Client: The target is an N-acetyltransferase domain-containing protein from Bacillales: MKDIDSKMIDQSIQHLLSYAMSSNAVIQEYDKYIYLSNRKLYAFLSENMTIGCIGIEIFETSNCIIKHLAVLPTQREMNVATKMIDFITEKHSLTQISAETDGEAVGFYEKYGFEITSLGEKYPGVERFLCIYKTISNS

The starting nanobody, numbered sequentially along its chain, is: EVQLVESGGGLVQPGGSLTLSCAASGFTFSIAVMAWYRQAPGKKRELVAYIADDGITEYMKSVKGRFTISRDNAKNSVYLQMNSLRAEDTAVYYCAAGKASGRKDYWGQGTLVTVSS

Structure prediction before any mutation:
Amino acid sequence: MKDIDSKMIDQSIQHLLSYAMSSNAVIQEYDKYIYLSNRKLYAFLSENMTIGCIGIEIFETSNCIIKHLAVLPTQREMNVATKMIDFITEKHSLTQISAETDGEAVGFYEKYGFEITSLGEKYPGVERFLCIYKTISNS
Amino acid sequence: EVQLVESGGGLVQPGGSLTLSCAASGFTFSIAVMAWYRQAPGKKRELVAYIADDGITEYMKSVKGRFTISRDNAKNSVYLQMNSLRAEDTAVYYCAAGKASGRKDYWGQGTLVTVSS
Repeated sequence: MKDIDSKMIDQSIQHLLSYAMSSNAVIQEYDKYIYLSNRKLYAFLSENMTIGCIGIEIFETSNCIIKHLAVLPTQREMNVATKMIDFITEKHSLTQISAETDGEAVGFYEKYGFEITSLGEKYPGVERFLCIYKTISNS
Repeated sequence: EVQLVESGGGLVQPGGSLTLSCAASGFTFSIAVMAWYRQAPGKKRELVAYIADDGITEYMKSVKGRFTISRDNAKNSVYLQMNSLRAEDTAVYYCAAGKASGRKDYWGQGTLVTVSS
């Protein structure tokens, strides 16, 4: 995993982010990771190839929101997304992780161990889900 | 039905060259990310190179400068030109496909490349 802090976006990162948002928004969202102190962007590399990225917003020291999570098509069966969430959890000592997602991605979050709550249809025909994972559950 | 059929594998001497081909069908090729993987006996399958739907390519460190991935959307085909082959390149090479909007990746059956003197 590599911390992405370059002011000039790499083409492989731009490509990956285009899977998580409109291609027209990629540069604006990337700049938020570079210039906002509570935003971090990480890349997953395999043999120096960039095959995944995870962008987060950290608040209250140990809580985060996953803003963008992308895995290169052809790598979806390699647990890359799981490894990226594991990495940010350890690196930032997170106690809670949240994400908002759609019906296509919610199954991954549930399988990872997130608690799922439907947010109803935010857009016509589009159900959204709030996913919350708590990493500390001691007595 | 999605099909990926690899060809072009064989026996080659160190320093030699081979071109692998993968013919694809059953999906819209032009919007897919295409990749080559390889697996040597007793080793994990590893990504060798990919070529994205927008033409961006990346290569694993040990093959960069020796291997070239390319695609021909008119022929629904992806290619791997392998030059300066080494014994450590011996493996079964697999073609793989994934769509940005899809949740499933597809795999070919593989083609054997043996590099031996």

Consultant: Every structure and outcome here is predicted, and none is measured.

Client: What does A52Q do? Ala52, in the binder's CDR2, rests against the target's His15.

Consultant: Predicted affinity decreases, so the starting design remains our template. The variant has no reliable placement, but a flexible polar amide may suit this helix face poorly.

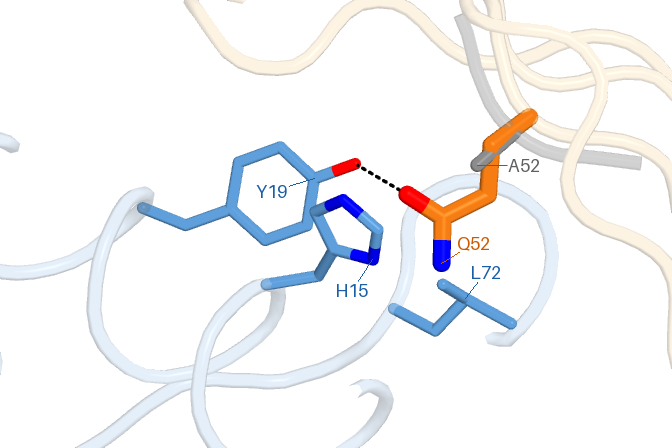
A52Q, with the old side chain in gray, the new one in orange, and target His15, Tyr19 and Leu72 in blue. In every panel, a dashed line is a polar contact in that particular model; the description keeps to bonds found in a majority of the models.

Client: And G98T? Gly98 in CDR3 only grazes target Pro73, Thr74 and Arg76.

Consultant: It is predicted to weaken binding greatly. The binding mode becomes uncertain; glycine may permit a close approach or backbone shape that threonine cannot.

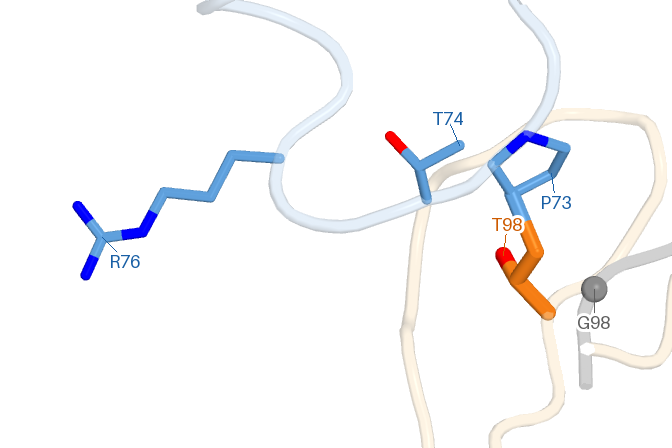
G98T beside target Pro73, Thr74 and Arg76.

Client: Ala35 in CDR1 sits against target Thr74. What about A35H?

Consultant: The change is predicted to be harmless but no real help, so alanine stays. Histidine hydrogen-bonds to Thr74 and reaches target Leu72. Losses may offset that: binder Val33 leaves Leu72, and binder Asp53 loses its bond to target Tyr19.

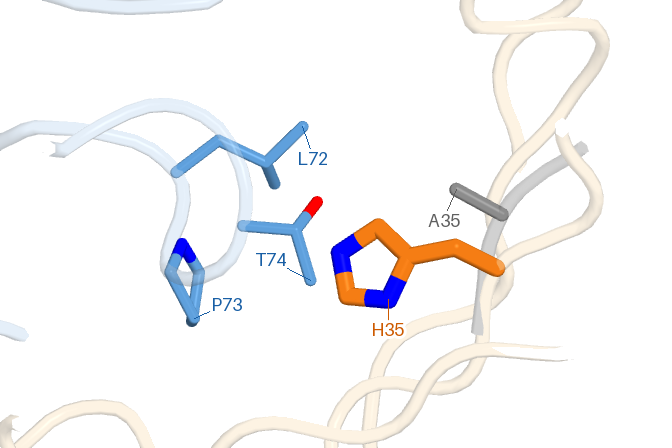
A35H with target Leu72, Pro73 and Thr74.

Client: And A35S, at that same Thr74 contact?

Consultant: Predicted affinity falls, and no dependable arrangement emerges. Serine may bury a hydroxyl without a good partner.

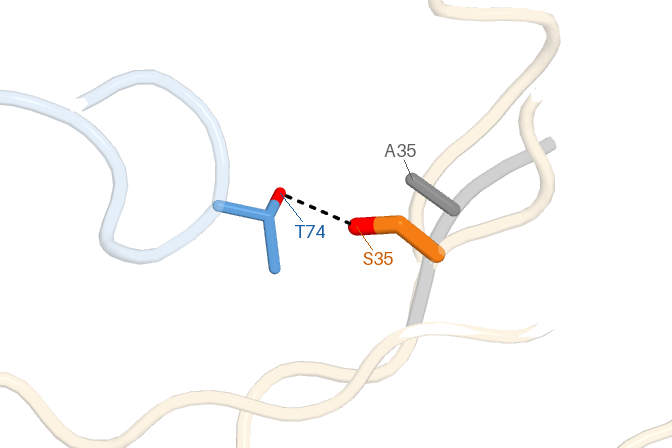
A35S next to target Thr74.

Client: D105Y replaces a CDR3 aspartate that touches target Thr74, bonds to the backbone of Gln75 and Arg76, and forms a salt bridge with Arg76.

Consultant: The predicted effect is negative. The new contacts are uncertain, but tyrosine lacks the compact, charged group that probably anchors this target loop.

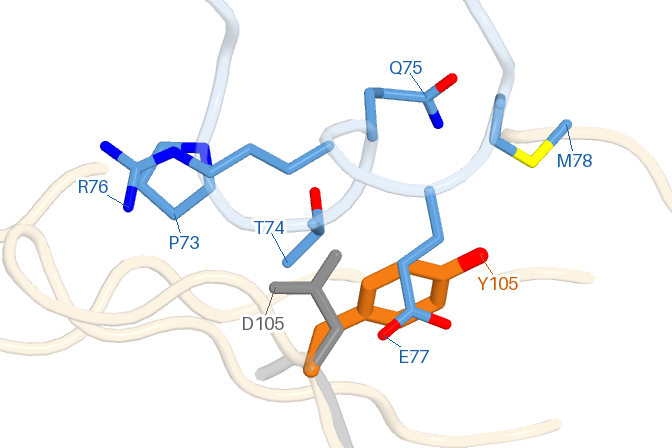
D105Y alongside the target loop from Pro73 to Met78.

Client: What of A97T? Ala97 in CDR3 just brushes target Thr74.

Consultant: It is predicted to be harmful. With no trustworthy pose, I can only suggest that a branched side chain disturbs the base of CDR3.

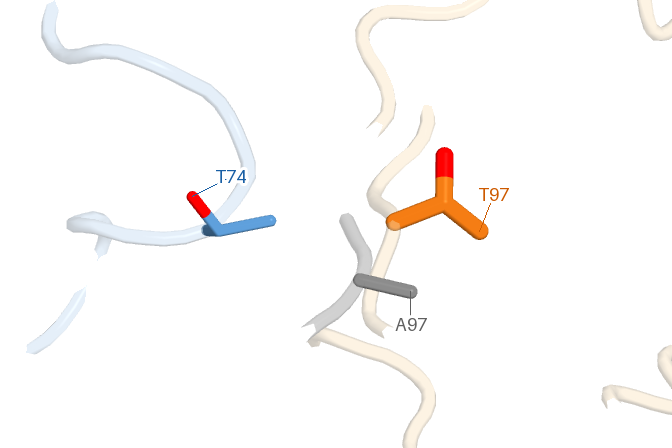
A97T near target Thr74.

Client: Tyr50 in CDR2 leans on target Leu72. How does Y50G fare?

Consultant: Predicted affinity falls sharply, and the nanobody's position is unclear. Removing the ring probably leaves a gap beside that hydrophobic leucine.

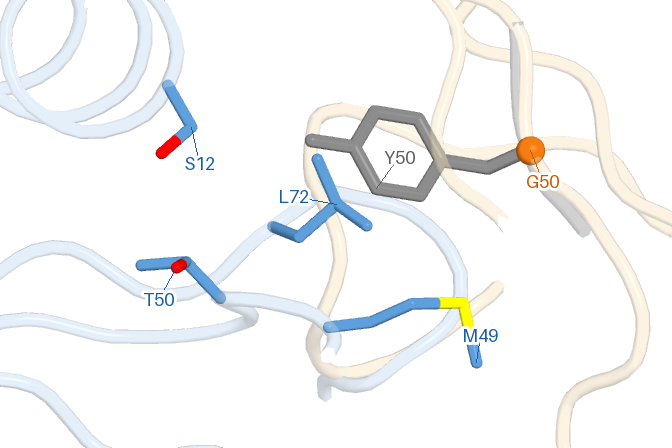
Y50G laid onto the earlier design's pose, with target Ser12, Met49, Thr50 and Leu72.

Client: I56L changes a CDR2 residue lying against target Gln11 and His15.

Consultant: Predicted affinity increases, and this design becomes the template. Leucine keeps both contacts and adds target Ser12, so its shape may fit the helix better. Elsewhere, binder Tyr37 gains a bond to target Thr74 and binder Glu46 no longer sits near the like-charged target Glu47, though binder Asp53 loses its bond to target Tyr19.

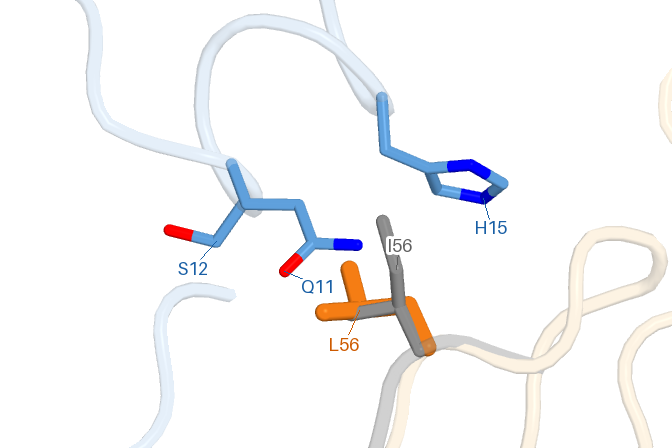
I56L with target Gln11, Ser12 and His15.

Client: What if L56T replaces that leucine against the same helix?

Consultant: That is predicted to weaken binding, so leucine stays. Threonine hydrogen-bonds to target Gln11 but gives up Ser12 and His15, suggesting that nonpolar coverage matters more here.

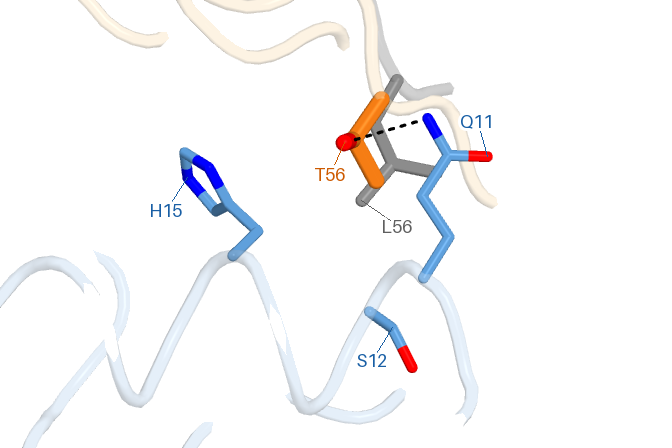
L56T with target Gln11, Ser12 and His15.

Client: And V33A? Val33 in CDR1 nestles against target Leu72 and Pro73.

Consultant: The predicted effect is strongly negative. No pose is convincing, but alanine is probably too short to cover this hydrophobic patch.

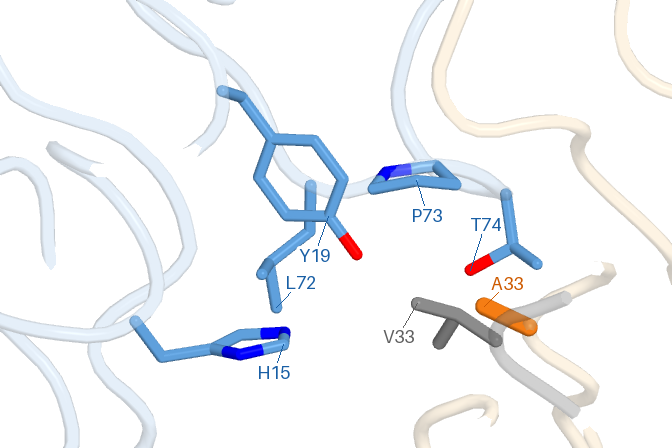
V33A among target His15, Tyr19, Leu72, Pro73 and Thr74.

Client: Lys99 in CDR3 bonds through its backbone to target Arg76. What does K99T do?

Consultant: Predicted affinity rises, and Thr99 joins Leu56 in the template. The backbone bond persists, while binder Arg103 loses its bond to the backbone of target Glu104. These contacts do not explain the gain.

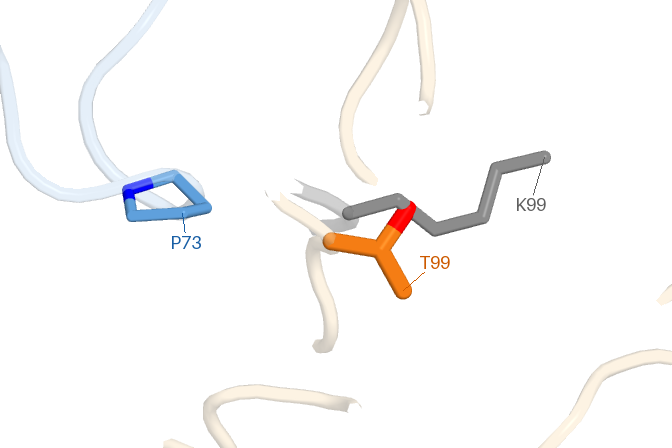
K99T near target Pro73.

Client: How about A52Y, at the alanine touching target His15?

Consultant: It is predicted to strengthen binding, and the template takes it. Tyrosine spans target His15, Tyr19 and Leu72; a broad ring may fill this space as glutamine cannot. Binder Tyr50 also gains a bond to the backbone of target Thr50, binder Met60 meets target Met49, and binder Arg103 forms a salt bridge with target Glu104.

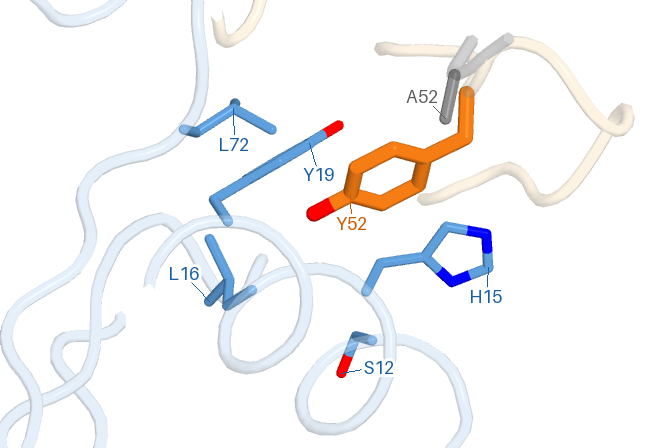
A52Y with target Ser12, His15, Leu16, Tyr19 and Leu72.

Client: G98Q changes the glycine that skims target Pro73, Thr74 and Arg76. What happens?

Consultant: Predicted affinity decreases steeply, with no reliable placement. As with threonine, the likely problem is limited room or a backbone shape that needs glycine.

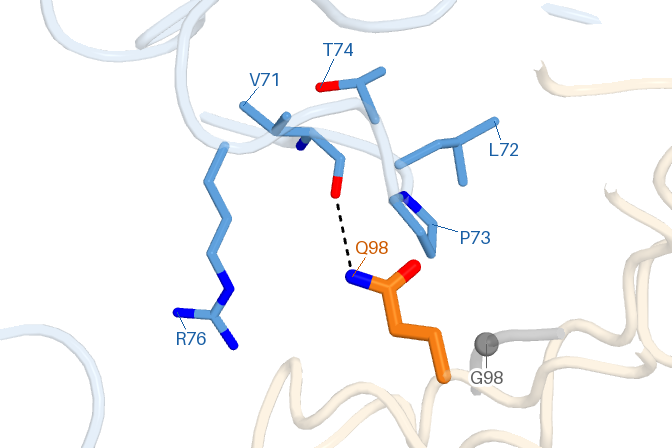
G98Q beside target Val71, Leu72, Pro73, Thr74 and Arg76.

Client: Ala96 in CDR3 contacts target Thr74. And A96Q?

Consultant: It is predicted to be very harmful. Glutamine bonds to the Thr74 backbone, but binder Tyr37 loses packing and a hydrogen bond with Thr74. Binder Asp105 loses its bond to the backbone of target Gln75 and lies near the like-charged Glu77. The longer side chain seems to disrupt an existing network.

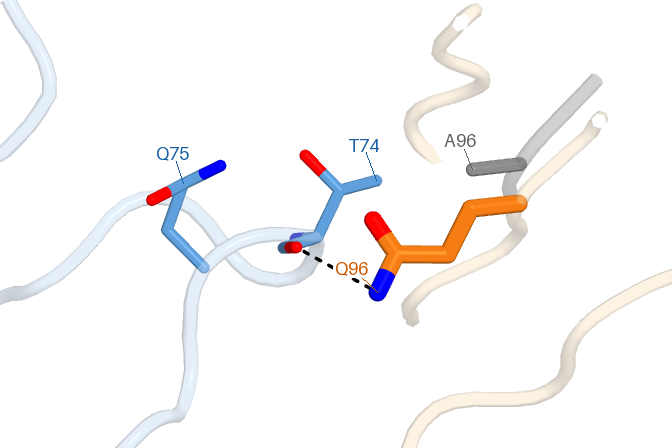
A96Q with target Thr74 and Gln75.

Client: What about T99Y, where the binder's backbone holds target Arg76?

Consultant: Predicted affinity falls, so threonine stays. That bond survives, but the Arg103 salt bridge to target Glu104 and the Asp105 bond to target Gln75 disappear. The bulky ring may shift CDR3.

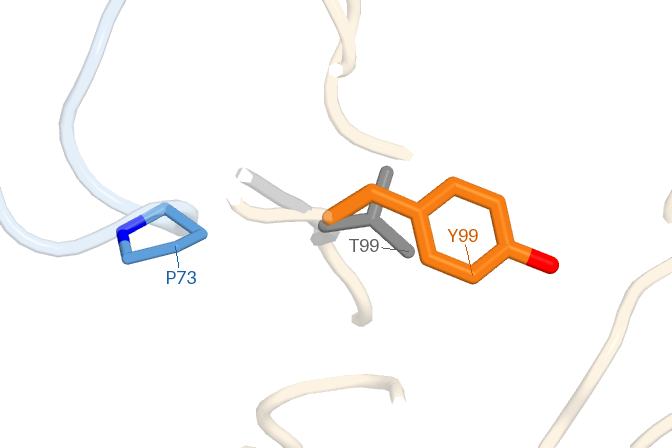
T99Y near target Pro73.

Client: And A35Q, at the CDR1 alanine against target Thr74?

Consultant: The predicted effect is negative. Like histidine, glutamine bonds to Thr74 and reaches target Leu72. However, binder Tyr37 and Asp105 each lose a bond to the target loop's backbone, and binder Ala96 loses its Thr74 contact. Those losses probably outweigh the gains.

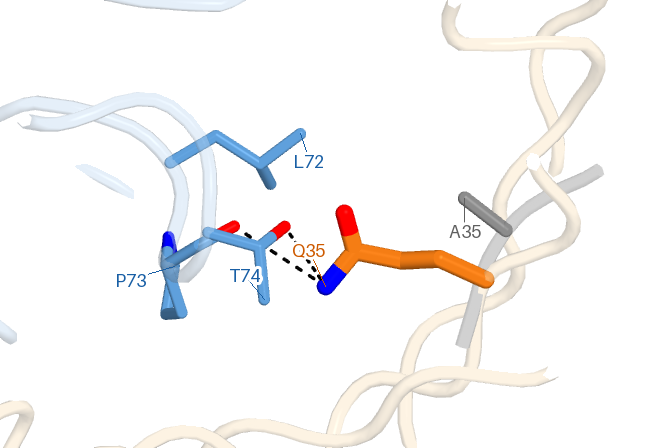
A35Q with target Leu72, Pro73 and Thr74.

Client: Which design ranks highest overall?

Consultant: A52Y+I56L+K99T, whose predicted affinity is far above the starting design's, although its modelled interface is only moderately confident. Its sequence is: EVQLVESGGGLVQPGGSLTLSCAASGFTFSIAVMAWYRQAPGKKRELVAYIYDDGLTEYMKSVKGRFTISRDNAKNSVYLQMNSLRAEDTAVYYCAAGTASGRKDYWGQGTLVTVSS

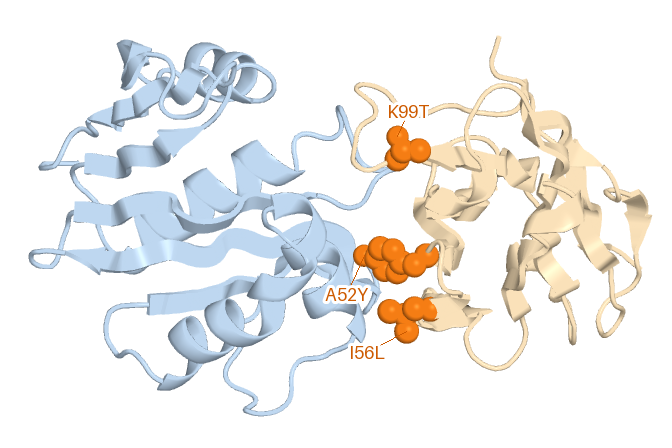
The whole final complex, with the target in pale blue, the binder in pale orange, and the A52Y+I56L+K99T side chains as orange spheres.

Client: What does this target want from a binder?

Consultant: Along the target's helix and neighboring Leu72, the predictions favor broad aromatic and nonpolar contact, supplied by binder Tyr52, Leu56, Tyr50 and Val33. Beside that patch, binder Leu47, Glu58 and Met60 cover target Met49, though no design tests them.

At the target loop from Pro73 to Arg76, they favor small binder residues (Ala35, Ala96, Ala97 and especially Gly98), with histidine tolerated at 35. These seem to leave room for the hydrogen bonds of binder Tyr37 and the acidic Asp105. The CDR3 backbone also holds target Arg76, and threonine ranks above lysine or tyrosine at binder position 99.

The predictions argue against shrinking binder positions 33 and 50, enlarging 96 to 98, or trading Asp105 for tyrosine. They also disfavor a new hydrogen bond that comes at the cost of existing packing or bonds, as with binder Thr56, Gln35 and Gln96.